Target, a YbhB/YbcL family Raf kinase inhibitor-like protein from Candidatus Aquicultor secundus: MKLTSSAFHNNSAIPVKYANTGVPGGQNISIPLGWQDAPAGTKSFAISIIDTSANNWVHWMVINIPAATTSLPEGASGKKMPAGSKELTNTFGTPGYGGPQPPPGSGPHNYVTTIYALNVDTASMSEQPAADRFEQALDGKVLAKTSLTGMFSQ

Starting design, an 89-residue minibinder: DEEERRRRLEAFEEWFEEQIENQIKYFRKAVERKEEALERGEDEEELRRQLEEVIEEYRDMIEILIALFLMYIKYYYEEEGGHHYHFHQ

The site is mostly loops. Binder helices 1 and 2 lie against the target's Trp57 and Thr91, flanked by its Pro103 and Pro104 and by a polar stretch from Ser126 to Arg133.

Structures and changes in binding are all predicted here, never measured. Each mutant is built from and compared with the parent, the best design so far.

## Mutant 1

What happens with W15T in helix 1 plus I64W and L68V in helix 2?

Prediction: The mutant is a far poorer predicted binder, with no reliable placement on the target. All three original side chains pack against target Trp57, and binder Trp15 also hydrogen-bonds to the target's Gln101 backbone. Reshaping this cluster probably spoils the fit, though no single swap can be blamed.

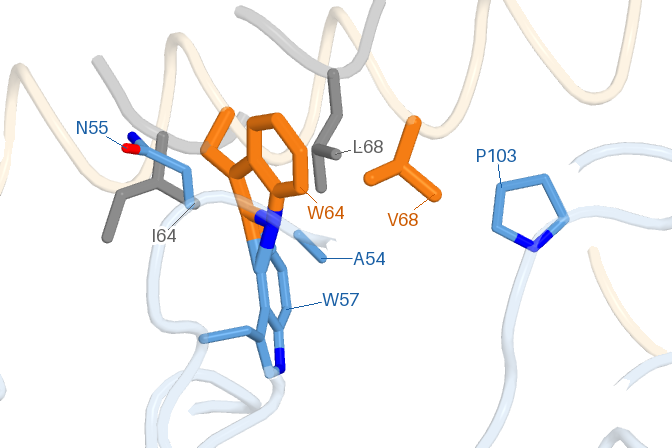
I64W and L68V, with old side chains in gray, new ones in orange, and target Ala54, Asn55, Trp57 and Pro103 in blue. These views use one predicted model apiece and draw its polar contacts as dashes; only those that persist from model to model count as bonds in the text.

## Mutant 2

How do R33E, I64A and L65V fare together?

Prediction: They give a poorer predicted binder whose position is uncertain. Binder Arg33 forms a salt bridge with target Glu127, which glutamate could repel. The other swaps shrink side chains that cover target Trp57, and either effect might contribute.

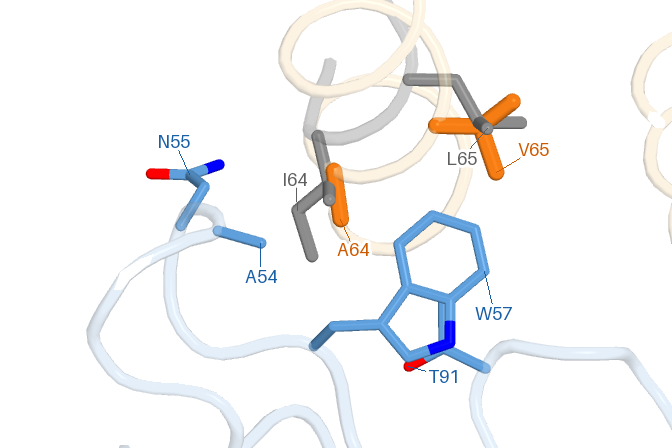
I64A and L65V beside target Ala54, Asn55, Trp57 and Thr91.

## Mutant 3

What does A67K do in helix 2?

Prediction: This is a better predicted binder and becomes the parent. Alanine and lysine both only graze target Asn55, so the contacts do not explain the gain.

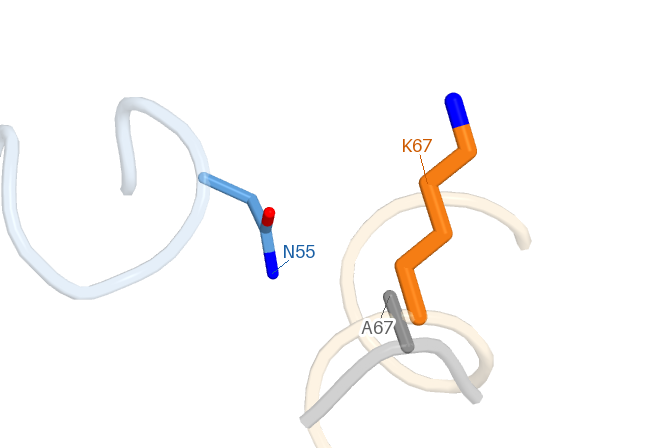
A67K beside target Asn55.

## Mutant 4

How does M61I, in helix 2, compare with the parent?

Prediction: It is a poorer predicted binder. Methionine lies against target Thr91, Gln128 and Ala130, while isoleucine keeps only Gln128. Binder Glu57 also loses its hydrogen bond to the target's Gln128 backbone. The shorter, branched side chain seems unable to span this space.

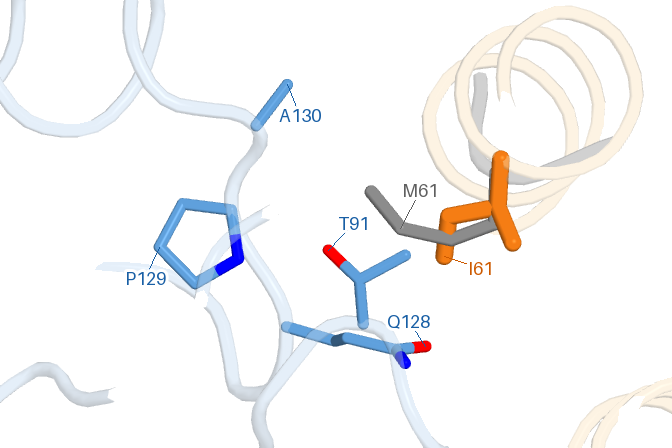
M61I among target Thr91, Gln128, Pro129 and Ala130.

## Mutant 5

What follows from Y26E in helix 1?

Prediction: A much poorer predicted binder results, with no dependable docking. Tyrosine rests on target Thr89, Gly93 and Gln128 and hydrogen-bonds to Glu127. Glutamate likely gives up the ring's packing while putting two negative charges close together.

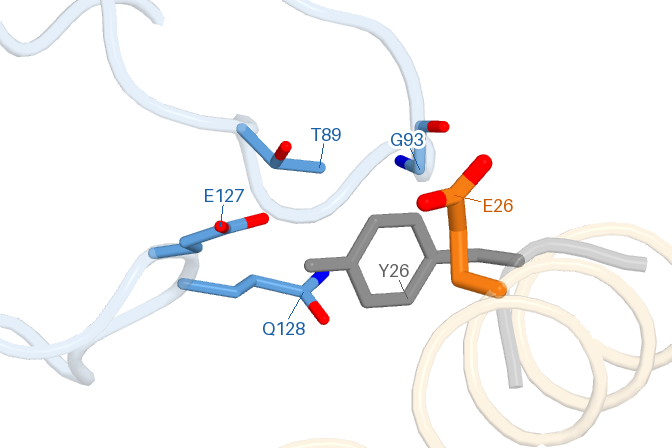
Y26E with target Thr89, Gly93, Glu127 and Gln128.

## Mutant 6

What is the effect of reversing a charge with K74E?

Prediction: The mutant is a comparable predicted binder, and the parent stays. Neither side chain at this helix 2 position makes lasting contact with the target, which may be why its charge matters little.

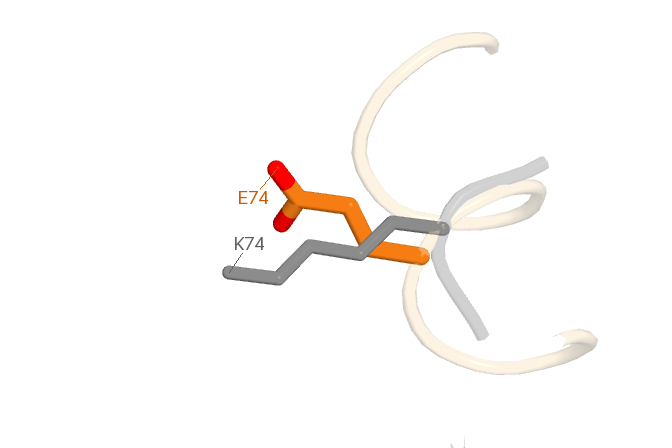
K74E, with no target residue near enough to draw.

## Mutant 7

How does A30L in helix 1 turn out?

Prediction: Leucine makes a far poorer predicted binder that lacks a convincing bound arrangement. The original alanine has no stable target contact to lose. A larger side chain may crowd the interface or the binder's own helices, but the contacts leave the cause open.

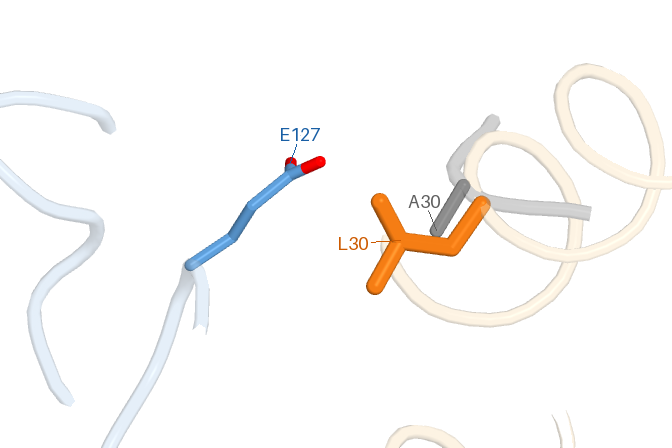
A30L near target Glu127.

## Mutant 8

What comes of combining A30Q, E57S and Y72R?

Prediction: Together they yield a much poorer predicted binder. Binder Gln30 only brushes target Glu127. Binder Ser57 bonds to target Gln128 but lacks glutamate's hydrogen bond to Ser126. Binder Tyr72 packs against target Pro103 and Ser106 and bonds to the Pro104 backbone, whereas arginine merely skims Gly105. These losses may matter, as may the added bulk at binder position 30.

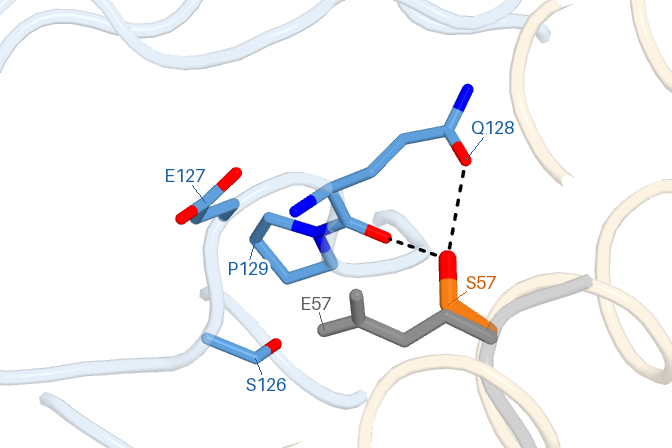
E57S beside target Ser126, Glu127, Gln128 and Pro129.

## Mutant 9

What happens with L68T in helix 2?

Prediction: The mutant is a far better predicted binder and is the new parent. Leucine offers only nonpolar contact with target Ala54 and Trp57. Threonine still meets Ala54 and adds hydrogen bonds to its backbone and to target Asn55.

Nearby, binder Tyr72 gains a bond to the target's Ser53 backbone and contact with His109, while binder Tyr76 bonds to the target's Pro104 backbone. A small side chain with a hydroxyl appears to suit this polar loop and may let the helix settle closer.

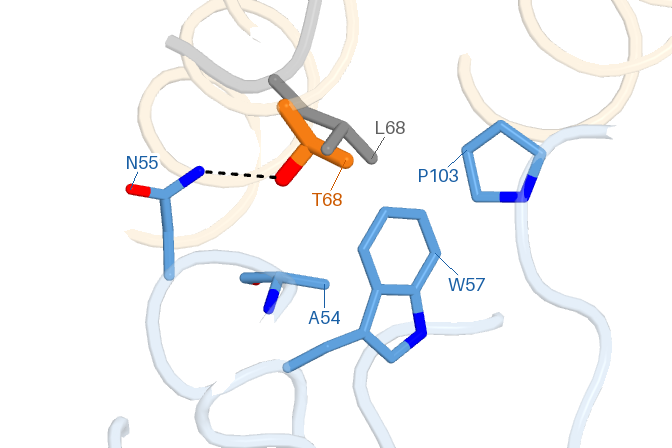
L68T with target Ala54, Asn55, Trp57 and Pro103.

## Mutant 10

How do R8N, F16M and M61Q fare as a set?

Prediction: They make a better predicted binder, and all three pass into the parent. In helix 1, Asn8 reaches target Pro104 and Met16 reaches target Trp57, where their predecessors make no lasting contact. Binder Gln61 keeps methionine's packing against target Thr91 and Gln128, drops Ala130, and hydrogen-bonds to Thr91 and the Gln128 backbone.

Glutamine plausibly combines methionine's reach with a polar tip suited to these loops. Other contacts shift too, however, and no one swap can take the credit.

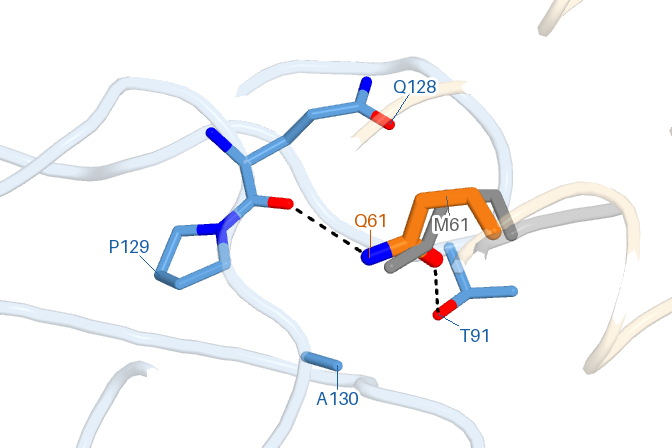
M61Q among target Thr91, Gln128, Pro129 and Ala130.

## Mutant 11

What does removing a hydroxyl with Y72F do?

Prediction: The result is neither a better nor a poorer predicted binder, so the parent stands. Phenylalanine loses the hydrogen bonds to target His109 and the Ser53 backbone, but still packs against Pro103, Ser106 and His109 and adds Ala54. The ring seems more important than the hydroxyl.

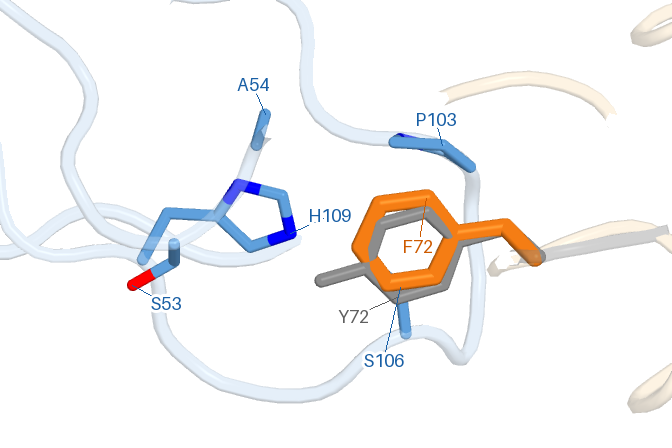
Y72F with target Ser53, Ala54, Pro103, Ser106 and His109.

## Mutant 12

What if W15F and M71Q accompany Y72F?

Prediction: Mutant and parent are similar predicted binders, and the swaps are not kept. Binder Phe15 retains packing with target Trp57 and Gln101, losing a hydrogen bond but adding Phe92. Binder Gln71 bonds to target Asn55 and the Ser53 backbone, where methionine only grazes these residues. Binder Phe72 again packs without hydrogen bonds. Gains and losses may cancel.

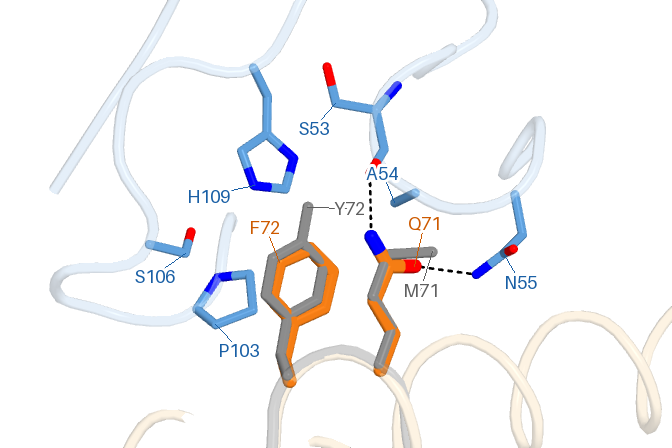
Y72F and M71Q near target Ser53, Asn55, Pro103 and His109.

## Mutant 13

How does the helix 2 charge reversal E57K turn out?

Prediction: It produces a far poorer predicted binder, with no trustworthy placement. The parent's Glu57 hydrogen-bonds to target Ser126 and the Gln128 backbone and forms a salt bridge with Arg133. Lysine cannot accept hydrogen bonds with its charged tip and probably repels the arginine.

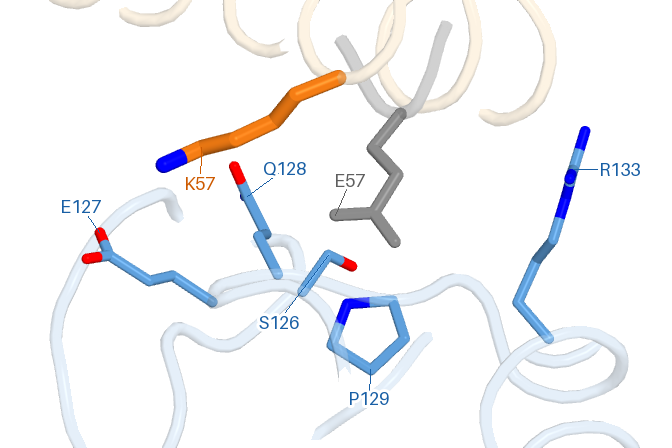
E57K with target Ser126, Gln128, Pro129 and Arg133.

## Mutant 14

What is the effect of Y26F?

Prediction: This is about as good a predicted binder as the parent, which stays. Phenylalanine keeps contact with target Thr89 and Gln128 and packs against Glu127 instead of hydrogen-bonding to it. Read alongside Y26E, this suggests that the ring does most of the work.

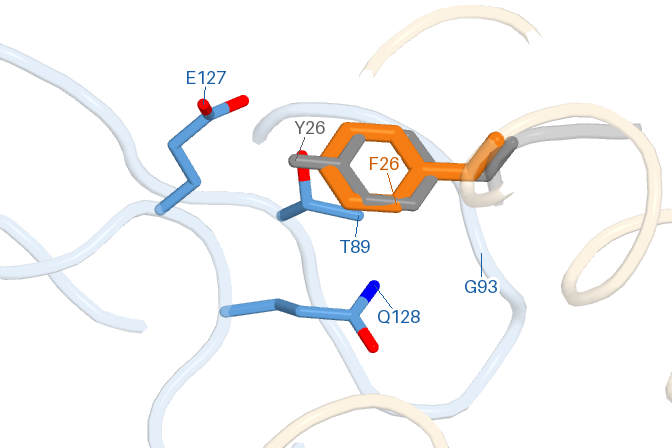
Y26F with target Thr89, Gly93, Glu127 and Gln128.

## Mutant 15

What do D60Y, Q61S and Y72N do together in helix 2?

Prediction: The combination is a much poorer predicted binder. Binder Tyr60 packs against target Ala130, which aspartate only brushes. Binder Ser61 bonds to target Gln128 but no longer reaches Thr91, and binder Asn72 scarcely meets target Pro103 and Ser106. Shortening these two side chains is a plausible cause, though the swaps are not tested separately.

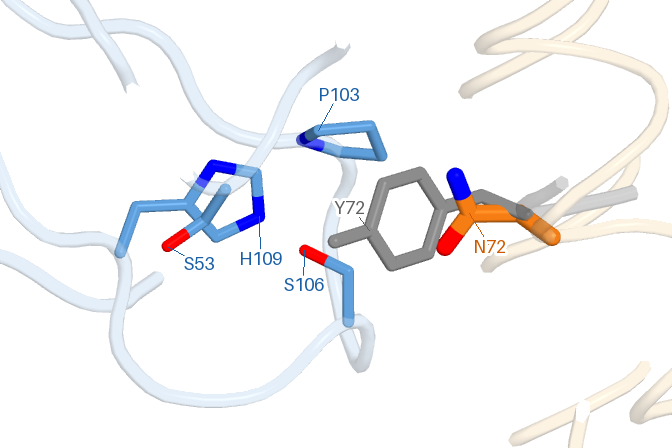
Y72N near target Ser53, Pro103, Ser106 and His109.

## Mutant 16

How does E53I in helix 2 compare?

Prediction: As a predicted binder it is roughly level with the parent and is not kept. Glutamate rests against target Ser126, while isoleucine hardly reaches it, suggesting that this contact contributes little.

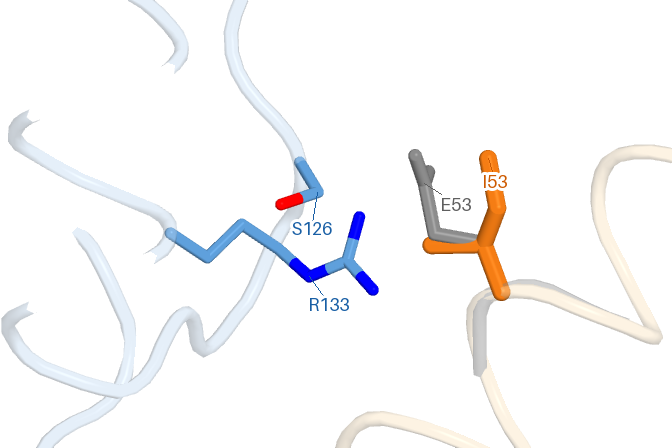
E53I near target Ser126 and Arg133.

## Mutant 17

What follows from R33H in helix 1?

Prediction: Histidine gives a comparable predicted binder, leaving the parent unchanged. It loses arginine's salt bridge to target Glu127 and finds no steady partner. Binder Lys34 also pairs with Glu127, which may make the lost bridge dispensable.

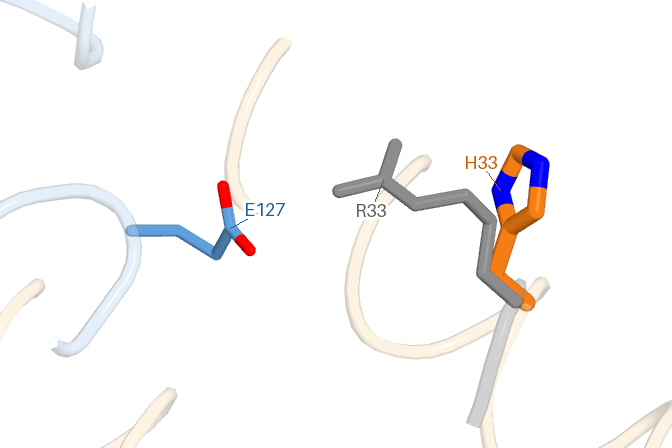
R33H near target Glu127.

## Mutant 18

What happens with E57L?

Prediction: This mutant is a far poorer predicted binder and cannot be placed with confidence. Leucine's side chain cannot replace glutamate's polar bonds to target Ser126, Gln128 and Arg133. Since leucine is neutral, repulsion is probably not the whole story for E57K either: losing the carboxylate seems costly in itself.

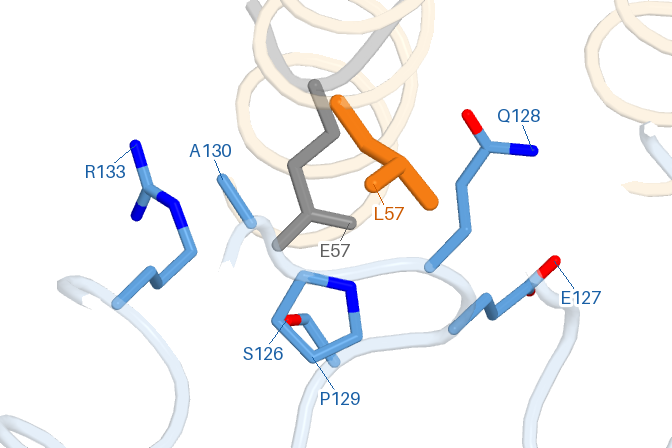
E57L laid onto the parent's pose, with target Ser126, Gln128, Pro129 and Arg133.

## The overall best

Mutant 10 carries R8N, F16M, M61Q, A67K and L68T. It is a far better predicted binder than the starting design, with a confidently modelled interface.

Final sequence: DEEERRRNLEAFEEWMEEQIENQIKYFRKAVERKEEALERGEDEEELRRQLEEVIEEYRDQIEILIKTFLMYIKYYYEEEGGHHYHFHQ

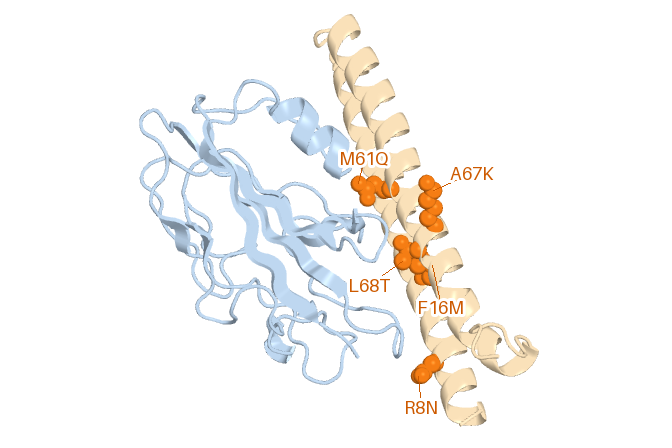
The final complex, with the target pale blue, the binder pale orange and side chains that differ from the start as orange spheres.

## What this target wants

The predictions favor a binder that surrounds target Trp57 with nonpolar surface, supplied by binder Trp15, Met16, Ile64 and Leu65, and meets the neighboring loops with polar groups. On helix 2, that means a small hydroxyl-bearing Thr68 for target Ala54 and Asn55, and an acidic Glu57 for target Ser126, Gln128 and Arg133. Binder position 61 appears to need the reach of glutamine or methionine, while positions 26 and 72 suit aromatic rings, with or without a hydroxyl. Lysine is favored at binder position 67 for unclear reasons, and positions 33, 53 and 74 tolerate the single swaps tried.

The predictions argue against adding bulk at binder Ala30, replacing the acid at 57, shortening 61 or putting an acid at 26. On the less direct evidence of combined swaps, they also disfavor removing the ring at 72 or disrupting the cluster around target Trp57.